# Substitutions in a minibinder against a *Paramarasmius palmivorus* Orf172 domain protein

The target was a bacteriophage T5 Orf172 DNA-binding domain-containing protein from *Paramarasmius palmivorus*, possibly represented here by a single domain. Its binding site combined strands and loops, with hydrophobic, polar and charged side chains. The binder was a helical protein of 63 residues that faced this site with its second and third helices.

Target sequence: MLNTVSKVVSTLEKPLSSAEAPGSIYGFELVNEDPNGVLLFKIGRTERPVPVRQDEWIKKNCFGMDQVWVEDPVHVACCHRVESLVHKRLDEMGFERFTGYCSQCKHRHREIFIIPNRRSWDEVVKPLIEEIEAEVMKRA

Starting binder: DMERIQATEDLFVELSAAINAGDKDKAWIIFFQTWLVIVQIQNPESKARLMAELKELEDRIEQ

Co-folded model of the target and the binder:
């Protein structure tokens, strides 16, 4: 009944940033060449059209890995808040997250998750985005 | 787990060598490769120990 330690609940209680804006939550797999290796999935947000952001990520060529993008990103009214809460919720559900520097693209990544299979977008992440958007909008 | 633990220890040697050579780009590549092996380790005590060692090495990359 009580979830007094949830980072999702505590963040929902905070006021929205003045930078908050509508946008899309997107995802892509970073293709691991090891067929028995872990599945890596980056989850992000953009206020611009998803194909524009996709082109930017492809050009960065992070870790030298190919990318497989989801076809159905989710448009939300508060993309900064929703993305942050999705990341926190995945942490709480026990999904491991890579944090570290990529010398290829010259950026530190904090939002790459291990997923159990390629159906995880449809079965876990997208329903989670939709649930979180609904909770954010109830408080708006 | 035994193969992944040994692979991690071998990668720690390579990572340390890259750090000592000052080759930061190579060190970051090996860091990511090492993380990918450690996350597959099922024994939670071994995984946690090796992640802690990886973190110590990470701190050295930029020193």

Every structure and effect on binding described here was computed rather than measured. Each step altered the parent sequence, meaning the best design up to that point, and was judged against it. Substitutions always refer to the binder.

## Q6->R

Q6, in the first helix, had no lasting contact with the target. Predicted engagement intensified with Q6->R, and the variant became the parent sequence. The arginine made no lasting contact either, so the interface did not explain the gain.

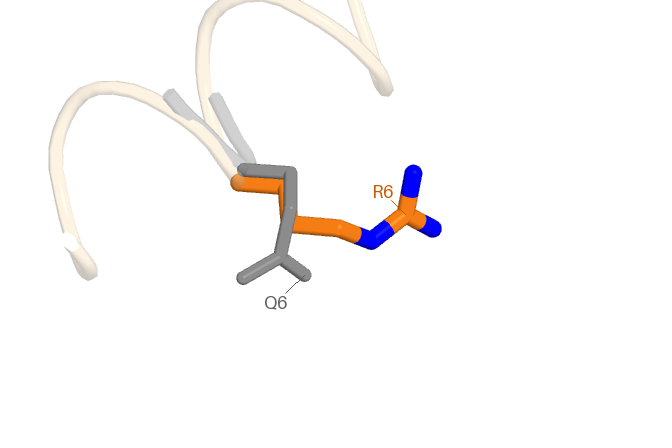
Q6->R, with no target residue near enough to draw; close-ups show old side chains in gray, new ones in orange and target residues in blue. These views use one predicted model apiece and draw its polar contacts as dashes; some don't hold up in repeat predictions, and the text doesn't count them.

## D25->N, W28->V and K55->L

In the second helix, D25 lay against target S103 and W28 against target Y101, while K55, in the third, had no regular partner. The substitutions were predicted to reduce binding sharply and were discarded. The variant could not be placed reliably. Valine may have been too small to replace an aromatic ring, although that change was not isolated.

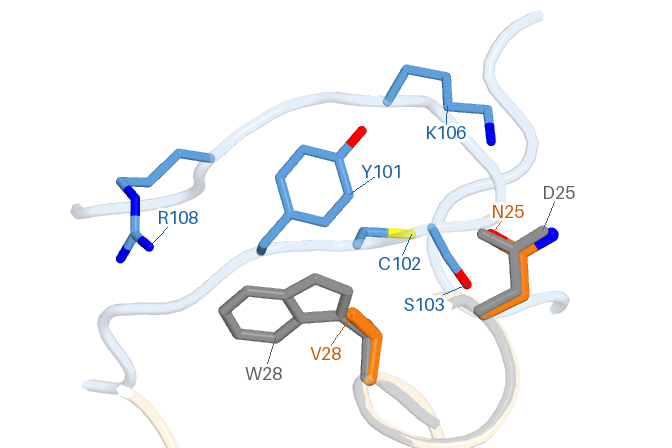
D25->N and W28->V, overlaid on the parent pose near target Y101, S103 and K106.

## F32->K

F32, in the second helix, rested on a hydrophobic patch formed by target F63, M65 and F98. The lysine variant was expected to bind far less strongly than the parent sequence and was dropped. No dependable binding mode emerged, probably because a charged, flexible chain could not stand in for a ring on this nonpolar surface.

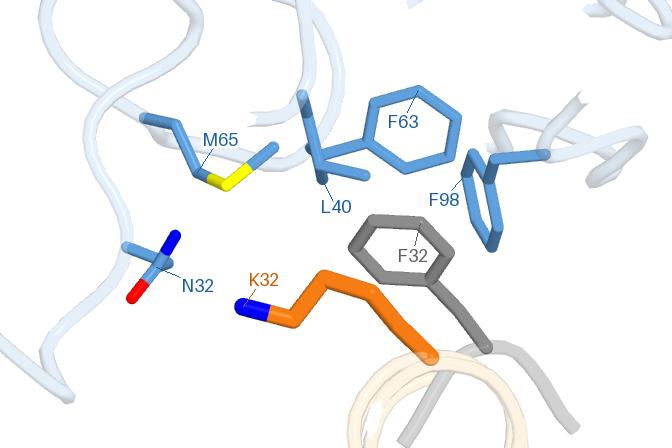
F32->K beside target L40, F63, M65 and F98.

## F32->S, L36->I, K47->P and E58->I

Besides F32, this step altered L36, which touched target L40, and the third-helix residues K47 and E58, which formed salt bridges with target E96 and R108, respectively. Modelled engagement waned steeply, leaving the parent sequence in place. The binder's position became uncertain. Loss of the ring, loss of the charges and a helix-disrupting proline were all plausible causes.

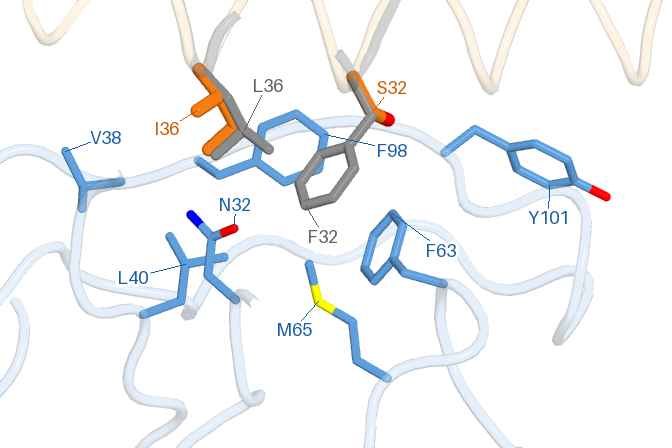
F32->S and L36->I, overlaid on the parent pose near target L40, F63, M65 and F98.

## F31->W, V39->M, K47->L and E58->G

In the second helix, F31 touched target F98, and V39 touched target V38 and I114; K47 and E58 supplied the salt bridges. The prediction was a large reduction in binding, and the set was rejected. No trustworthy complex was obtained. The larger side chains may have crowded the interface while the charge pairs were lost.

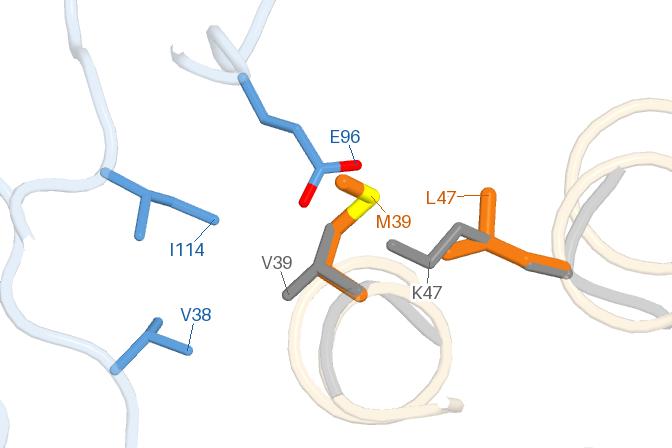
V39->M and K47->L, overlaid on the parent pose near target V38, E96 and I114.

## F32->A, L36->M, V39->R and E58->N

F32, L36 and V39 formed a hydrophobic stripe facing the target, and E58 paired with target R108. This variant seemed, by prediction, to bind much more weakly than the parent sequence and was set aside. Its orientation was unresolved. Alanine probably left the hydrophobic patch uncovered, and arginine brought charge to a nonpolar contact, but neither could be blamed alone.

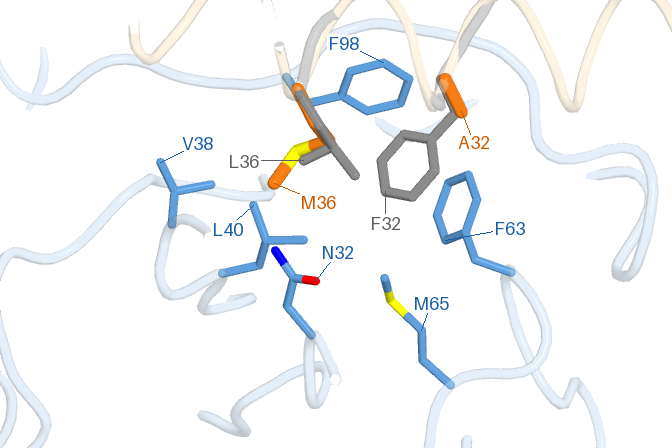
F32->A and L36->M, overlaid on the parent pose near target L40, F63, M65 and F98.

## F32->M, L36->I and K55->Q

F32 covered the hydrophobic patch, L36 met target L40, and K55 had no stable partner. Computed engagement fell greatly, and the parent sequence was retained. M32 and I36 reached the same target residues as their predecessors and Q55 remained unengaged, but binder V39 lost its contact with target V38. The result suggested that shape mattered as well as hydrophobicity, since methionine lacks a flat ring and isoleucine branches closer to the backbone than leucine.

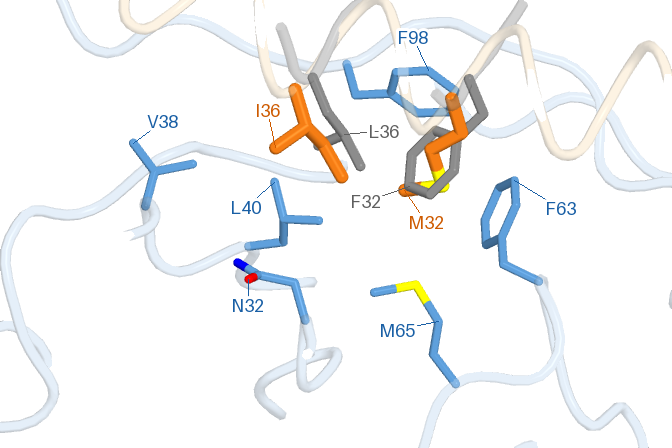
F32->M and L36->I beside target V38, L40, F63, M65 and F98.

## L36->D

L36 made a nonpolar contact with target L40. Aspartate was predicted to reduce binding severely and was not kept. The variant found no convincing position, consistent with the cost of stripping water from a carboxylate beside a leucine.

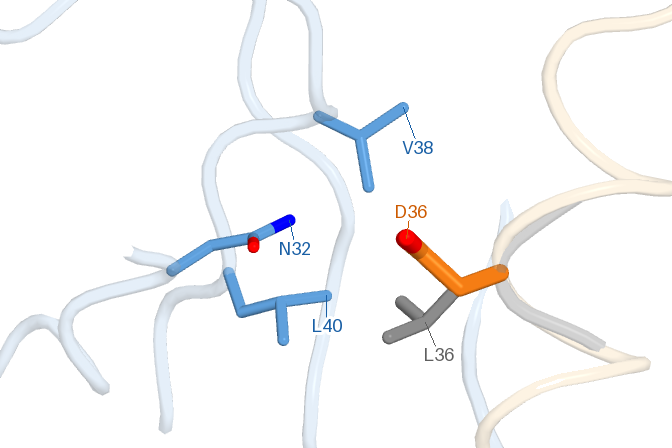
L36->D, overlaid on the parent pose near target N32, V38 and L40.

## L36->V, Q40->H, K47->P and E58->Y

L36 and Q40, in the second helix, touched target L40 and V38, respectively, while K47 and E58 held the salt bridges. Far weaker binding was expected than for the parent sequence, which therefore stood. The complex could not be modelled with confidence. A shorter side chain at 36, the proline and the missing charges could each have contributed.

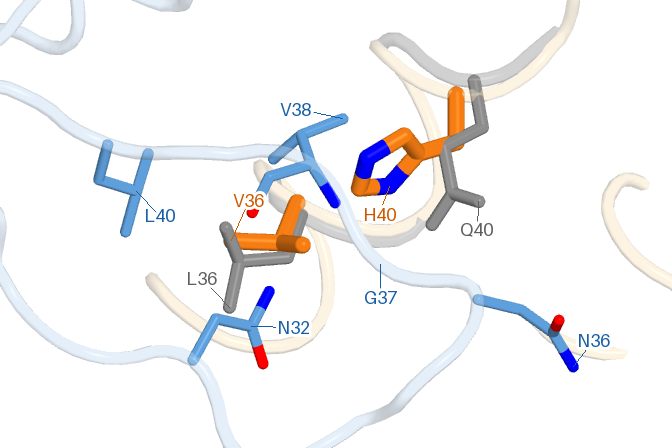
Q40->H and L36->V, overlaid on the parent pose near target N36, G37, V38 and L40.

## W28->Y, I29->D and Q40->R

W28 lay against target Y101, its neighbour I29 only grazed target S103, and Q40 touched target V38. Predicted engagement intensified, and all three substitutions entered the parent sequence.

Y28 preserved the aromatic contact, and D29 formed a hydrogen bond with target S103. R40 made a salt bridge with target D34, hydrogen-bonded to the backbone of target N36, and lay along N36, G37 and V38 of that loop. Polar groups suited to these loops probably helped, although their individual shares were unknown.

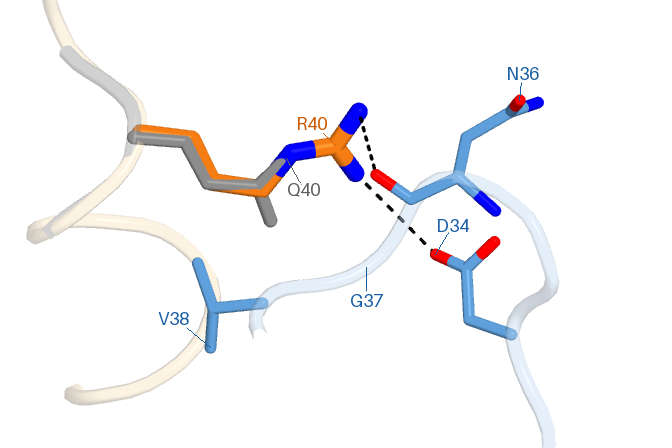
Q40->R beside target D34, N36, G37 and V38.

## D25->N, D29->S, F31->M and E58->D

In the new parent sequence, D25 touched target S103 and paired with target K106. D29 bonded to target S103, F31 met target F98, and E58 paired with target R108. The substitutions were predicted to reduce binding and were not adopted. M31 and D58 kept their partners, but N25 retained only the serine contact and S29 had no steady one. The lost polar interactions offered a likely, though unisolated, explanation.

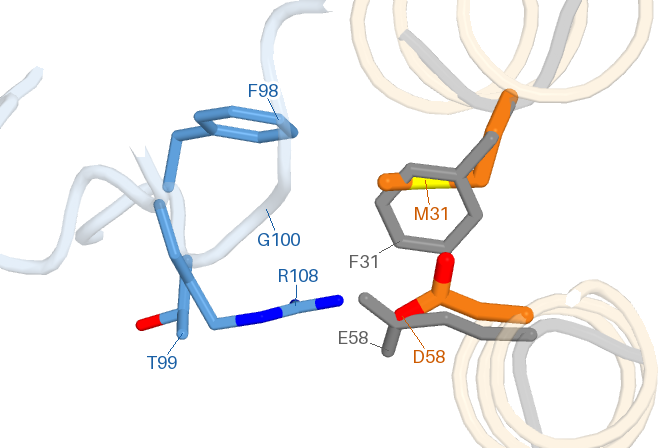
F31->M and E58->D beside target F98, T99, G100 and R108.

## F32->V, W35->L, R40->Y and E58->R

F32 now touched target L40 as well as its patch, and W35, a helical turn away, met target R97, F98 and I114. R40 gripped the loop around target D34, and E58 paired with target R108. The variant was expected to bind far less strongly and was abandoned. No reliable arrangement was found, perhaps because both central rings were gone, R40 was lost, and position 58 now opposed arginine with arginine.

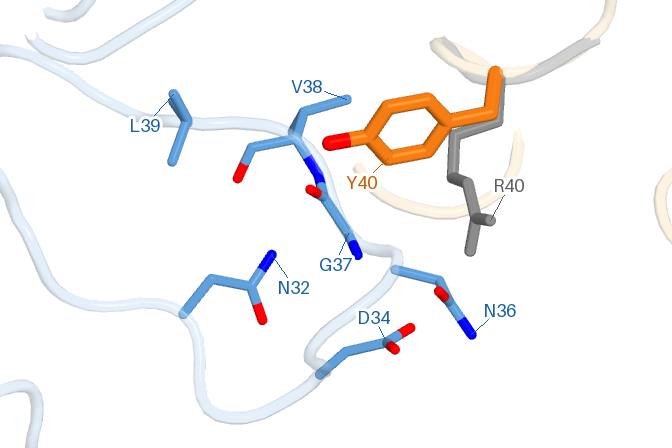
R40->Y, overlaid on the parent pose near target D34, N36, G37 and V38.

## R4->F, D10->S, L50->F and E62->D

R4 and D10 lay in the first helix, L50 in the third and E62 in the terminal loop, none in sustained contact with the target. Modelled engagement increased, and the variant became the parent sequence. The new residues also stayed off the interface, and binder R40 lost its packing against target N36 and V38 while keeping its polar bonds. The contacts did not account for the improvement.

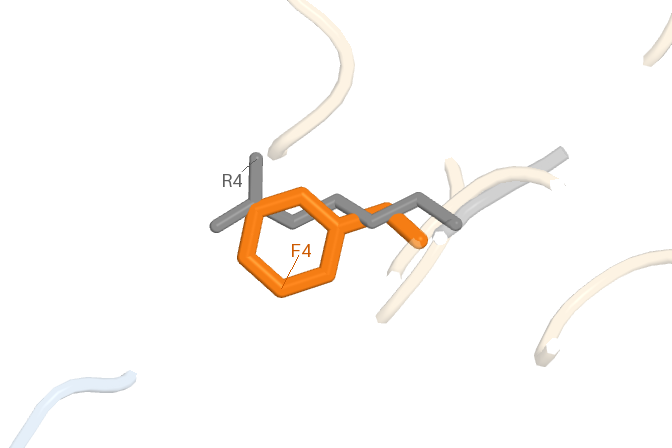
R4->F, with no target residue near enough to draw.

## E58->I

E58 still formed its salt bridge with target R108. Isoleucine was predicted to reduce binding and was rejected. I58 had no persistent target contact, so this single substitution suggested that the charge pair was useful, although the complex could still be modelled without it.

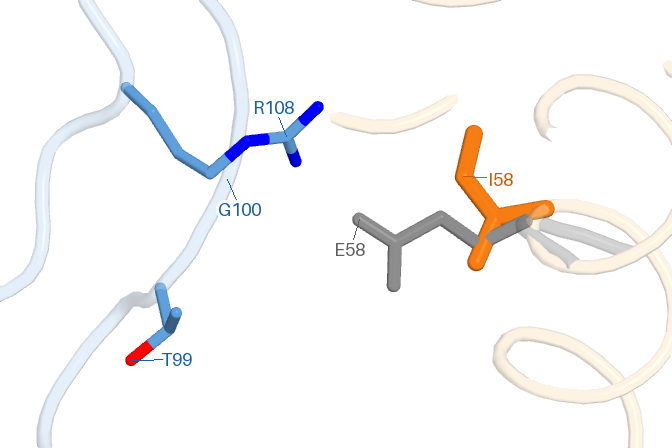
E58->I beside target T99, G100 and R108.

## Y28->F, W35->D, L36->E and V39->I

Y28 touched target Y101, and W35 spanned target L40, R97, F98 and I114. L36 met target L40, while V39 met target V38, E96 and I114. Predicted binding was much weaker than that of the parent sequence, which was kept. The variant could not be positioned with any certainty. Carboxylates in the hydrophobic centre were the likeliest cause, in keeping with L36->D.

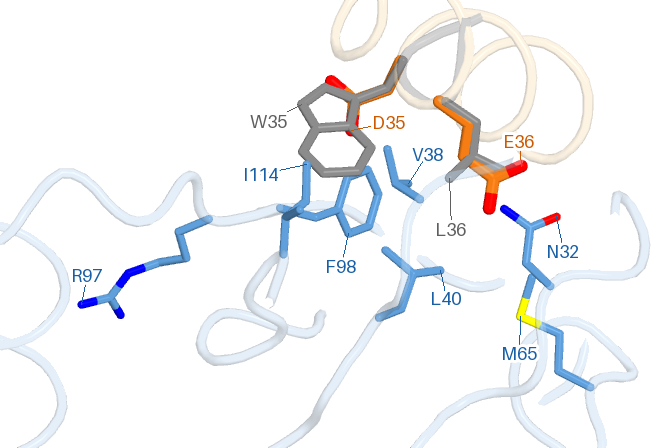
W35->D and L36->E, overlaid on the parent pose near target L40, R97, F98 and I114.

## Y28->W, D29->T, R40->Q and K47->H

Y28 rested on target Y101, while D29, R40 and K47 made polar bonds to target S103, the D34 loop and E96, respectively. Computed engagement waned greatly, and the set was discarded. The binder adopted a different pose, with W28 against target R119 and E123 and the other new residues lacking steady partners. Since W28 and Q40 had suited the original pose earlier, the combined loss of polar anchors may have permitted the shift.

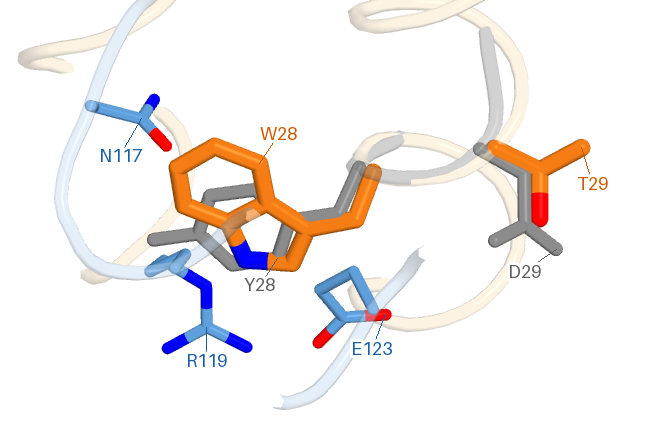
Y28->W and D29->T near target N117, R119 and E123, with the old binder overlaid on the new pose.

## A7->T, E14->Q and D59->R

A7 and E14, in the first helix, and D59, in the third, had no consistent target partners. The substitutions were predicted to leave binding about the same, and the parent sequence was retained. The replacements likewise stayed clear of the target, which fitted the neutral result.

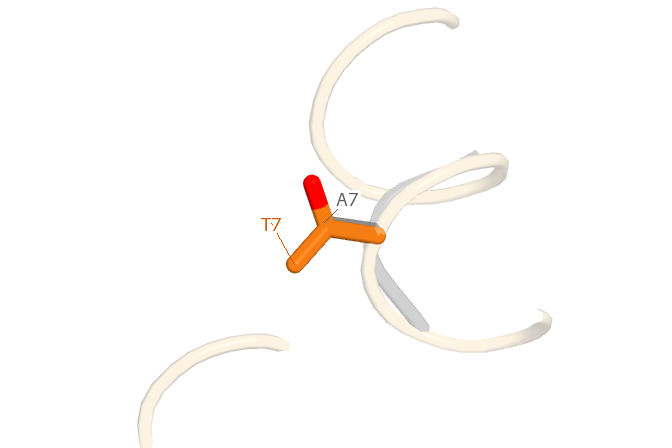
A7->T, with no target residue near enough to draw.

## The resulting design and what the target favored

The best design carried R4->F, Q6->R, D10->S, W28->Y, I29->D, Q40->R, L50->F and E62->D. It was predicted to bind far better than the starting binder, with a confidently modelled interface.

Final binder: DMEFIRATESLFVELSAAINAGDKDKAYDIFFQTWLVIVRIQNPESKARFMAELKELEDRIDQ

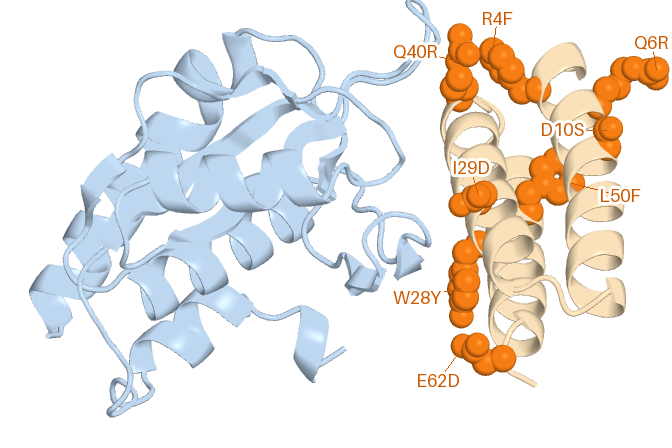
The final complex, with the target in pale blue, the binder in pale orange and side chains that differ from the start as orange spheres.

The predictions favored a hydrophobic centre on the binder's second helix: phenylalanine at 32 against target L40, F63, M65 and F98, and leucine at 36 against target L40. The best design also held F31 and W35 against target F98, V39 against target V38 and I114, and an aromatic ring at 28 against target Y101, although these positions were only varied in combination.

Around that centre, the predictions favored complementary polar groups: binder D25 for target K106, D29 for S103, R40 for D34 and the N36 backbone, K47 for E96, and E58 for R108. Only the last was tested alone. Some gains came from positions off the interface and remained unexplained.

The predictions argued most clearly against charge at 32 or 36. Sets that shrank or reshaped the central side chains, put proline at 47, or removed several polar anchors together also fared poorly.